An antibody Fv against a molybdopterin synthase sulfur carrier subunit

The binder covers a mixed surface on the molybdopterin synthase sulfur carrier subunit from the Bacteroidota/Chlorobiota group. VH lies mainly over a largely nonpolar patch of strands and loops, while VL meets a charged stretch running from a helix through a loop into a strand. All structures and binding changes here are computed predictions, and none has been measured.

Target: MKITLRLFSVARDLAGFREQTMEIPAGSRAANILEILQDRNPKFAEWQHAVRIAVNQEYVSNDHPLHDGDDVAVIPPVSGG

Starting design: VH: QVQLQQSGAELMNPGASVKISCKSTGYTKSINELEWVKQRPGHGLEWMGEILPMFWLVNHNEKFKGKAIFTADASSNTAYMELSSLTSEDSAVYYCARYVFTKTDYEFYWGQGTLVTVSA VL: DVLMTQTPLSLPVSLGDQASISCRSSQTLDDDYGDDYLEWYLQKPGQSPKLLIYKASNRASGVPDRVSGSGSGTDFTLKISRVEAEDLGVYYCFQSVRTPSTFGGGTKLEIK

The two are predicted to dock like this:
């Protein structure tokens, strides 16, 4: 299935990309996005419990199922935003 | 169709503060960044920073930290930039711009610009 | 900061000519997924900038086929195959993958 992954602020700087359309396995959940990012830069593992995932402009839990065509955002830790 | 409407030109005294507005019209449910860009005569375009109002996320160009404050009012779809302690270096056209990624298009909309003139 | 260097600063042309504008970044803009985060904008006199090209080679909505982008890594090119009056103005390259986002210095496309 295809999703659009978008990164902002320090997450974008850390990952080295801003947005990508990617093919991911059917049945993937929001947590699988964090695994992809950790493979790219192990620094993301330090943020695992502080990074928030939004799907179609709504914050979701790590167990949230992803569907074809989803807009997925990775929001870094916020310090008074 | 997304449109960005900025507040009108400002003539300001040195040391004052000014607040520029940028109202978005047109519907979108995509995740959006709103950018602020400065254009001084002879200096080209300079990125000042961005705000994602829905997530309360602000990302500054460090050069403008302490000069510019970015805020937003989601209920009116309006973003604001406040410039403080104005000097002649702040005389410029200021643009807001909105990045919108859709399933069919990649779009980046610009406001019409707001001229700020700081008297000598 | 990523330095974006455009050449030439001024490009005089006749209508119907091909135009070519170079942008070089001080750091690579590629993302290992095959994309380069380089955008091209046109600013006509008295107007706001308008997006022409995103991710180095993709045309934005409403941009004619005669405008194309190419390049990768640190070296990028904008080409206009047959210059029309609507193409005149200042062209900027822009990267938004590394904070702070940065513009090139601009290239003025003008009539000889």
């Amino acid at each position: 299935m295809k999703i659009t992954l978008r990164l902002f602020s320090v997450a974008r700087d850390l990952a080295g990309f801003r947005e990508q359309t990617m093919e991911i396995p059917a049945g993937s959940r929001a947590a699988n996005i964090l695994e992809i990012l950790q493979d790219r830069n192990p620094k993301f593992a330090e943020w695992q419990h502080a990074v928030r995932i939004a799907v179609n402009q709504e914050y979701v839990s790590n167990d949230h199922p992803l569907h074809d065509g989803d807009d997925v955002a990775v929001i870094p830790p916020v310090s008074g935003g | 169709q997304v449109q960005l409407q900025q507040s009108g030109a400002e003539l300001m005294n040195p040391g004052a503060s000014v607040k520029i507005s940028c109202k978005s019209t047109g519907y979108t449910k995509s995740i959006n960044e709103l950018e602020w860009v400065k254009q001084r005569p002879g200096h080209g375009l300079e990125w000042m920073g961005e705000i994602l109002p829905m997530f309360w996320l602000v990302n500054h160009n460090e050069k403008f930290k302490g000069k510019a404050i970015f805020t937003a009012d989601a209920s009116s779809n309006t973003a604001y930039m406040e410039l403080s302690s104005l000097t002649s270096e702040d005389s410029a056209v200021y643009y807001c711009a909105r990045y919108v990624f859709t399933k069919t298009d990649y779009e980046f909309y610009w406001g019409q610009g707001t001229l700020v003139t700081v008297s000598a | 900061d990523v330095l974006m260097t455009q050449t030439p600063l001024s490009l005089p042309v006749s209508l119907g000519d091909q135009a070519s504008i170079s942008c070089r970044s001080s750091q690579t803009l590629d993302d290992d997924y095959g994309d380069d985060y380089l955008e091209w904008y046109l600013q006509k006199p008295g107007q706001s900038p308008k997006l022409l090209i995103y991710k180095a080679s993709n045309r934005a909505s409403g941009v004619p086929d005669r405008v194309s982008g190419s390049g990768s890594g640190t070296d990028f090119t904008l080409k206009i195959s047959r210059v029309e009056a609507e193409d005149l103005g200042v062209y900027y390259c822009f990267q938004s993958v590394r904070t702070p986002s940065t513009f090139g210095g601009g290239t003025k496309l003008e009539i000889k």

Numbering is sequential along each chain. Binder residues carry VH or VL, and all others belong to the target. Each trial is compared with the parent, the best design up to that point.

1. VH I31→K replaces a CDR-H1 residue that packs against F8, Q57 and A73 and makes a backbone hydrogen bond to R6. Predicted affinity falls, and the parent stays. The variant cannot be placed reliably, but a charged side chain probably sits badly on this mostly nonpolar patch.

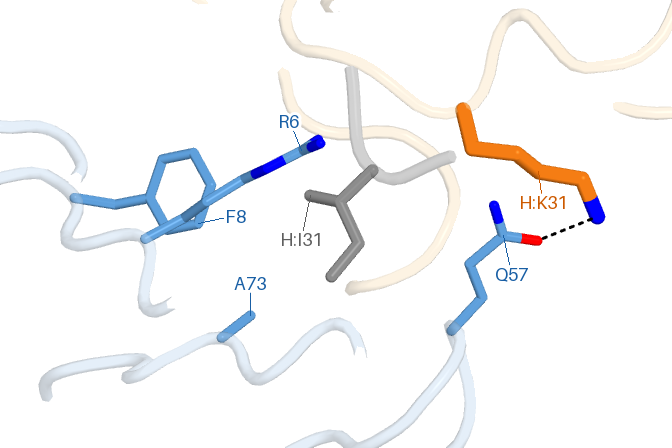
VH I31→K near R6, F8, Q57 and A73, with the old side chain gray, the new one orange and target residues blue. Dashes in these pictures mark polar contacts in a single prediction; the text counts only contacts that most of the models share.

2. This trial combines VH K29→N, VH K103→N and VL D31→K. The VH K29 backbone hydrogen-bonds to Q57, VH K103 grazes G69, and VL D31 lies against F17 while hydrogen-bonding to Q20 and, through its backbone, R40. The variant ranks lower and is dropped. Its pose is uncertain; a new positive charge near R40 may be unfavorable, though that mutation is not isolated.

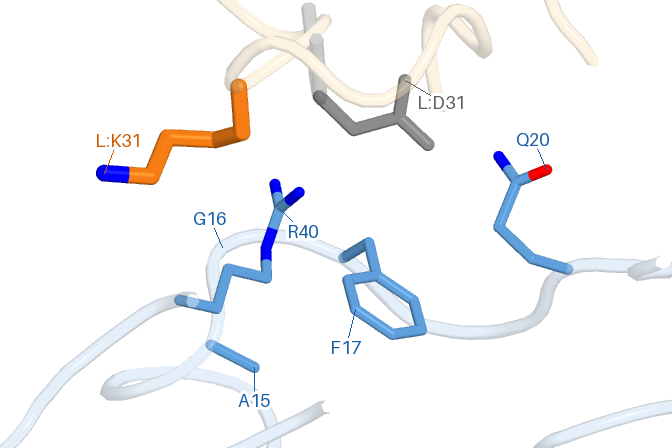
VL D31→K near F17, Q20 and R40, with the variant laid onto the parent's pose.

3. VH L57→A comes with VL S96→R and VL T99→S. VH L57 rests on S9 and P76, while in CDR-L3, VL S96 hydrogen-bonds to R12 and R18, and VL T99 to D13. The result is a poorer predicted binder. With no dependable structure, lost leucine packing and an arginine crowded beside two target arginines both remain possible causes.

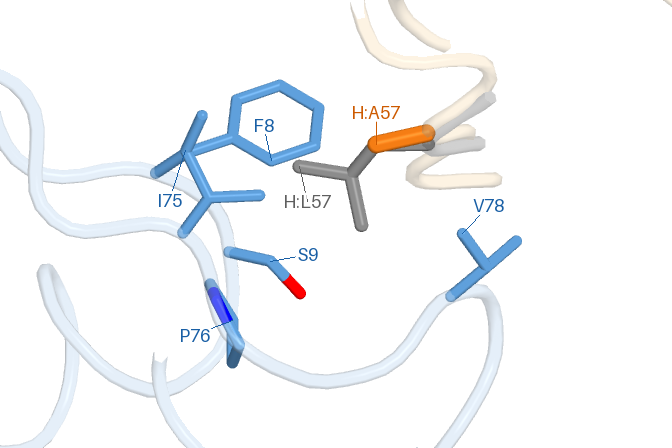
VH L57→A near F8, S9, I75 and P76.

4. VL Y33→Q removes a CDR-L1 ring that lies against F17, Q20, M22 and R40. Predicted affinity rises, and this becomes the parent. The glutamine packs against Q20 and hydrogen-bonds to it, while neighboring VL D32 gains a hydrogen bond to Q20 and a salt bridge with R40. Hydrogen bonds from VL D31 to R40, VL D35 to Q20 and VL K55 to the E19 backbone disappear. Removing the ring plausibly lets the loop trade these for better charge pairing.

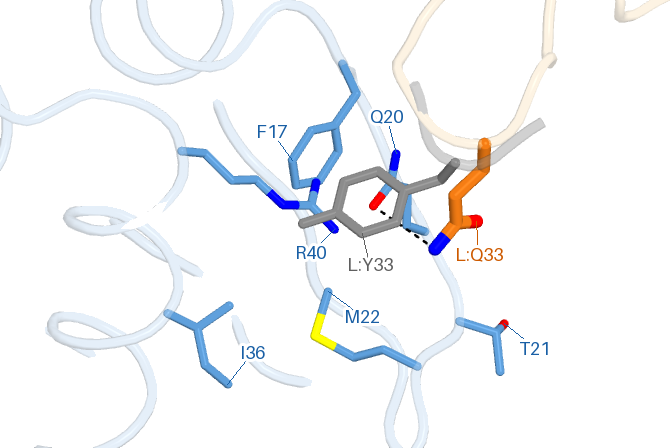
VL Y33→Q near F17, Q20, M22 and R40.

5. The mutations are VH N59→S, VH Y106→R and VL R98→K. In the parent, VH N59 touches S9, VH Y106 hydrogen-bonds to R18, and VL R98 brushes D13. Predicted affinity is essentially unchanged, so the parent stays. The serine hydrogen-bonds to S9, the arginine forms a salt bridge with E19, and the lysine stays peripheral. The new polar contacts may only repay what they replace.

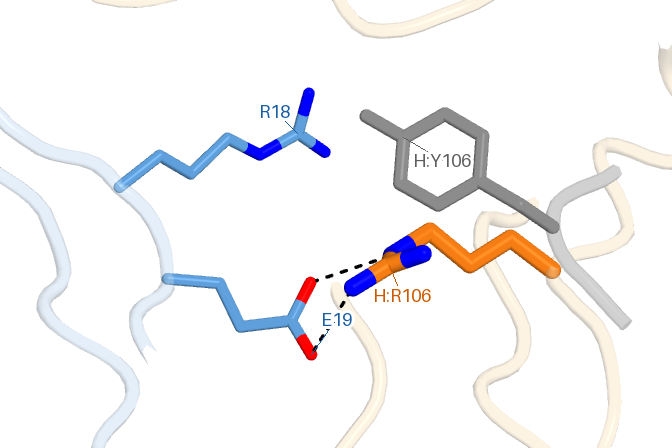
VH Y106→R near R18 and E19.

6. VH N32→K, VH F55→L and VL Y37→R are made together. VH N32 has no steady contact, VH F55 covers A54, Y59 and I75, and VL Y37 lies against F17 and R18 while hydrogen-bonding to the E19 backbone. The variant ranks far lower. No reliable pose emerges; losing two aromatic rings and adding positive charge near R18 could each contribute.

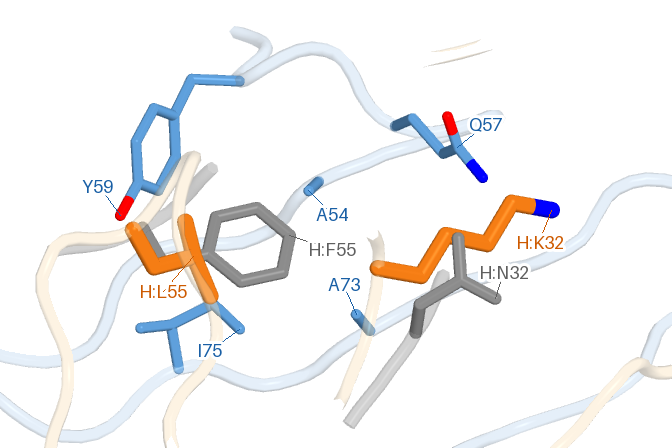
VH F55→L and VH N32→K near A54, Q57, Y59 and I75, with the variant laid onto the parent's pose.

7. VH I31→F joins VL D35→N and VL S96→N. Here VH I31 touches F8 and Q57, VL D35 has no lasting partner, and VL S96 hydrogen-bonds to R18. Predicted affinity rises sharply, and all three carry forward. The phenylalanine reaches A54 and A73 as well as F8 and Q57. VL N96 packs against R18 and makes a backbone hydrogen bond to it, while VL N35 only skims E19 and Q20. Fuller coverage of the nonpolar patch and a closer fit around R18 are both plausible reasons, and the trial cannot separate them.

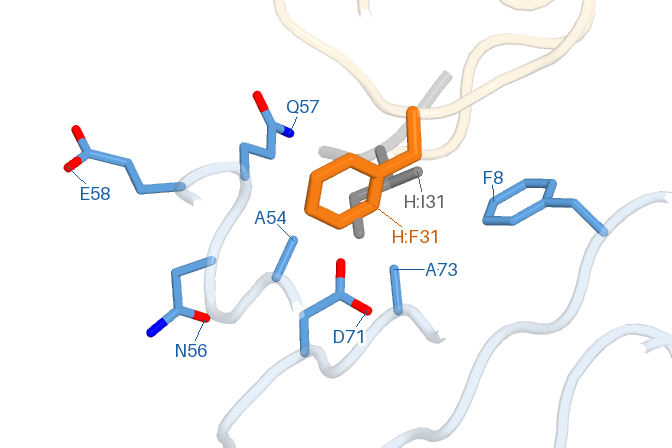
VH I31→F near F8, A54, Q57 and A73.

8. This trial makes VH F55→I, VH Y106→H and VL D32→N. VH F55 sits on Y59 and I75, VH Y106 now only brushes R18 and E19, and VL D32 bonds to Q20 and R40. The set is expected to reduce affinity and is not kept. The isoleucine touches V78 instead, the histidine remains marginal, and the asparagine holds no steady contact. The lost R40 salt bridge and aromatic packing are the likeliest costs.

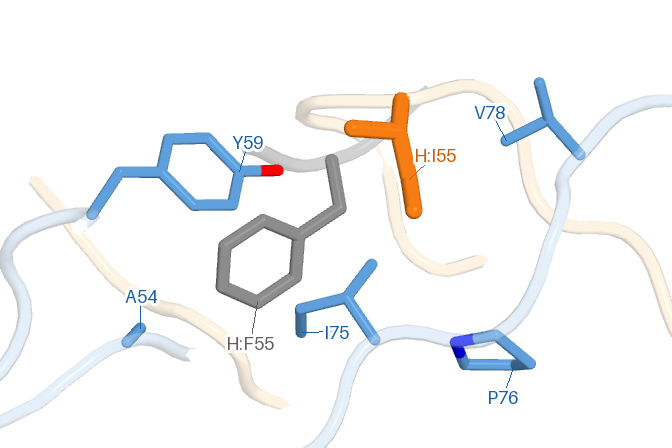
VH F55→I near Y59, I75 and V78.

9. VL Y37→M alone replaces the tyrosine that packs against F17 and R18 and hydrogen-bonds to the backbone of R18 and E19. Predicted affinity falls steeply. The complex is too uncertain to read, but methionine has neither a flat ring nor a hydroxyl, suggesting that the site depends on packing and backbone recognition together.

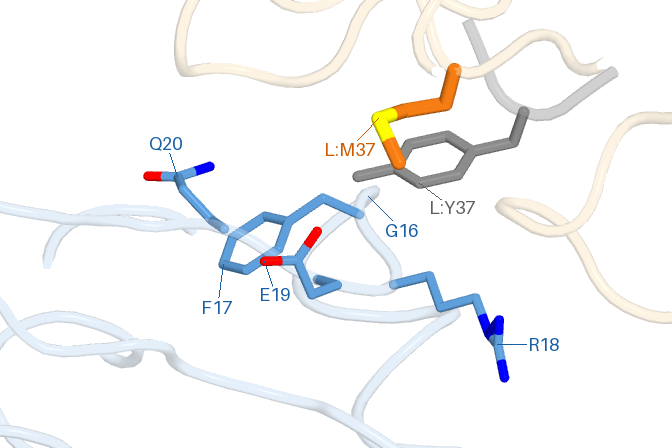
VL Y37→M near F17, R18 and E19.

10. VH F55→I, VH L57→A and VL Y37→L alter residues touching, respectively, Y59 and I75, P76, and the segment from F17 to E19. This is a far poorer predicted binder, again without a trustworthy pose. Given trial 9, losing the tyrosine could be enough, since leucine cannot replace its hydrogen bonds either. The share of the VH mutations is unknown.

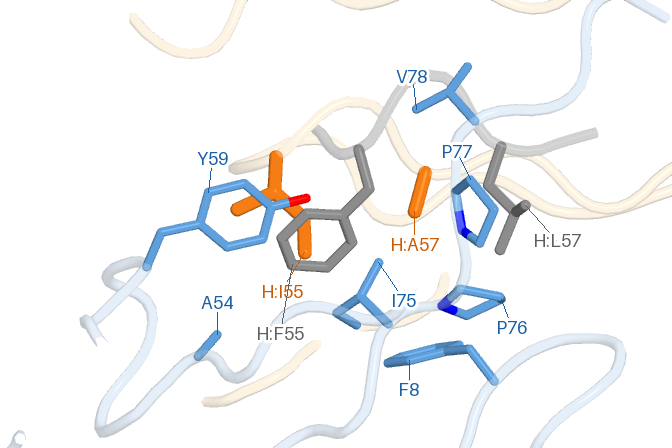
VH F55→I and VH L57→A near Y59, I75 and P76.

11. VH Y99→F and VH F101→E, both in CDR-H3, accompany VL D32→A. VH Y99 grazes R18, VH F101 leans on R6, and VL D32 engages Q20 and R40. The combination is expected to reduce affinity greatly. Its geometry is unresolved, but alanine cannot keep the R40 salt bridge, and the glutamate, though near R6, may be repelled by E19 and D71.

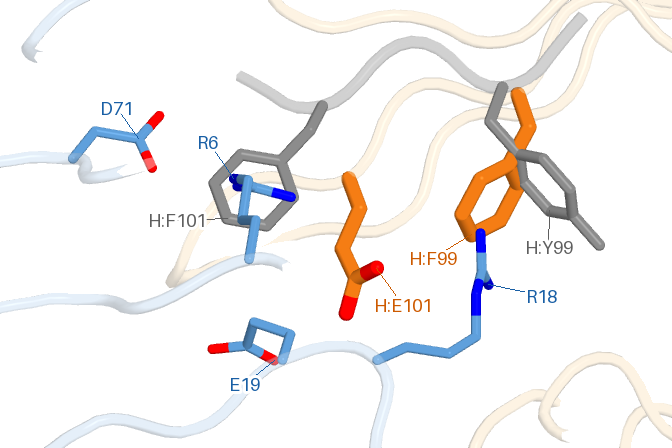
VH F101→E and VH Y99→F near R6, R18, E19 and D71.

12. VL T99→P changes a residue that hydrogen-bonds to R12 and D13, with a backbone bond to D13 as well. It ranks far below the parent. Proline merely rests against D13, and the salt bridge between VH E50 and R12 also goes. Lacking both a hydroxyl and a backbone NH, proline probably breaks up the polar network on this helix.

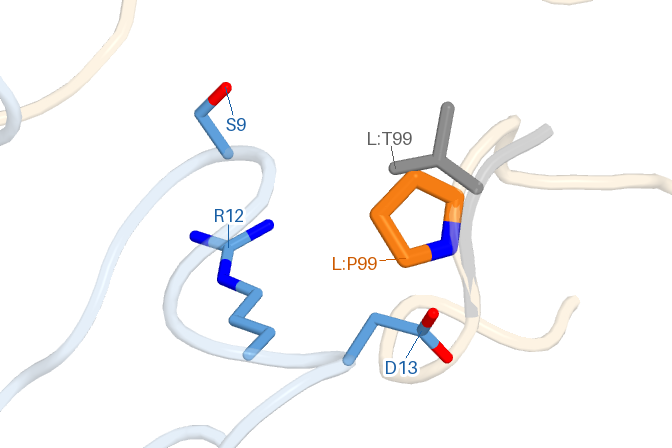
VL T99→P near S9, R12 and D13.

13. The mutations are VH L52→W, VH Y99→R and VL R98→K. VH L52 packs against F8, while the other two lightly touch R18 and D13, respectively. Predicted affinity falls. The tryptophan keeps F8 and adds A73, and the lysine changes little, but VH R99 lands close to R18. Repulsion between the arginines may outweigh any added packing.

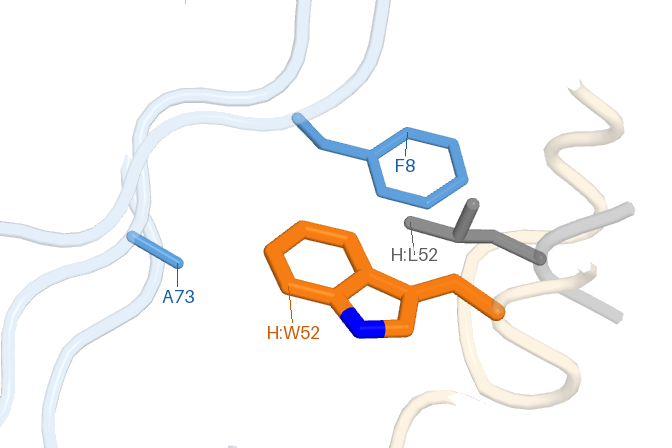
VH L52→W near F8 and A73.

14. VH F31→W is combined with VH L57→S and VL R98→S. VH F31 covers F8, A54, Q57 and A73, VH L57 rests on P76, and VL R98 skims D13. The variant ranks about level with the parent, which is retained. Tryptophan extends to R6, N56 and D71, but the serines hardly reach the target and VH F101 loses its packing against R6. Gains and losses may cancel, or the larger ring may simply add nothing.

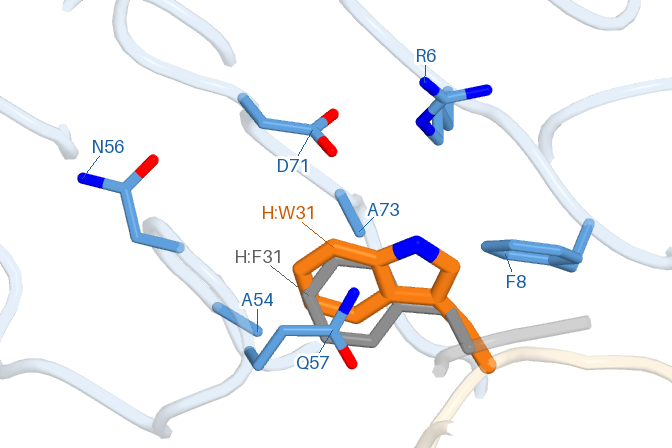
VH F31→W near R6, F8, A54, N56, Q57, D71 and A73.

15. VH F101→V and VH D105→E come with VL R98→Y. VH F101 lies against R6, VH D105 has no steady contact, and VL R98 just reaches D13. The set is expected to enhance affinity and is kept. The tyrosine packs against D13 and G16, and adjacent VL V97 gains contact with G16. The valine only brushes R6 and E19, and the glutamate finds no steady partner. Closer CDR-L3 packing is a plausible explanation, although no mutation is tested alone.

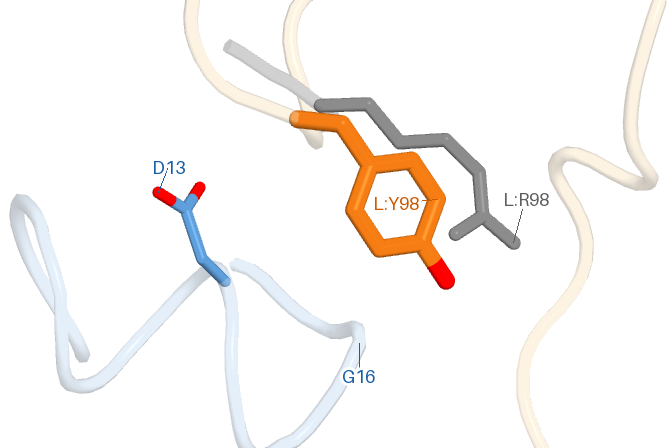
VL R98→Y near D13 and G16.

The best design is the product of trial 15, carrying VH I31→F, VH F101→V, VH D105→E, VL Y33→Q, VL D35→N, VL S96→N and VL R98→Y. It is a far better predicted binder than the starting design, with an interface modelled at moderate confidence.

Final design: VH: QVQLQQSGAELMNPGASVKISCKSTGYTKSFNELEWVKQRPGHGLEWMGEILPMFWLVNHNEKFKGKAIFTADASSNTAYMELSSLTSEDSAVYYCARYVVTKTEYEFYWGQGTLVTVSA VL: DVLMTQTPLSLPVSLGDQASISCRSSQTLDDDQGNDYLEWYLQKPGQSPKLLIYKASNRASGVPDRVSGSGSGTDFTLKISRVEAEDLGVYYCFQNVYTPSTFGGGTKLEIK

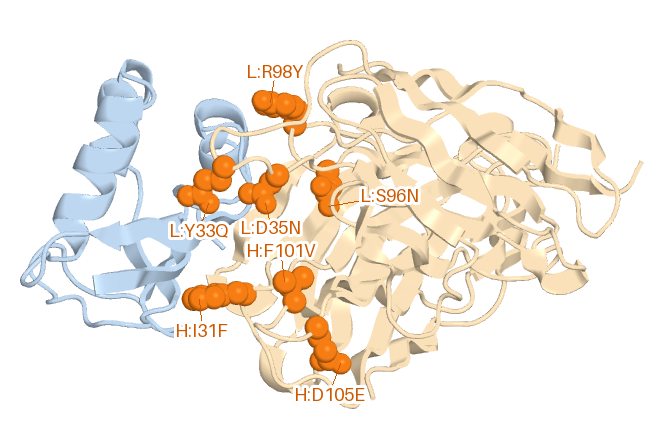
The final complex, with the target pale blue, the binder pale orange and side chains that differ from the start as orange spheres.

On the nonpolar patch, the predictions favor substantial hydrophobic side chains: an aromatic at VH 31 over A54, Q57 and A73, VH F55 on Y59 and I75, and VH L52 and VH L57 around F8. Most of this evidence comes from combined mutations, although lysine at VH 31 is disfavored on its own.

On the charged stretch, the clearest preferences are for tyrosine at VL 37 against F17 and the R18 and E19 backbone, threonine at VL 99 on R12 and D13, and glutamine over tyrosine at VL 33. The best design also pairs acids with the target's arginines, VH E33 and VH E50 with R12 and VL D32 with R40, and packs VL N96 on R18 and VL Y98 on D13 and G16. The predictions argue against aliphatic replacements for VL Y37, proline at VL 99 and, less directly, neutralizing VL D32 or adding positive charge beside R12, R18 or R40 without an acidic partner.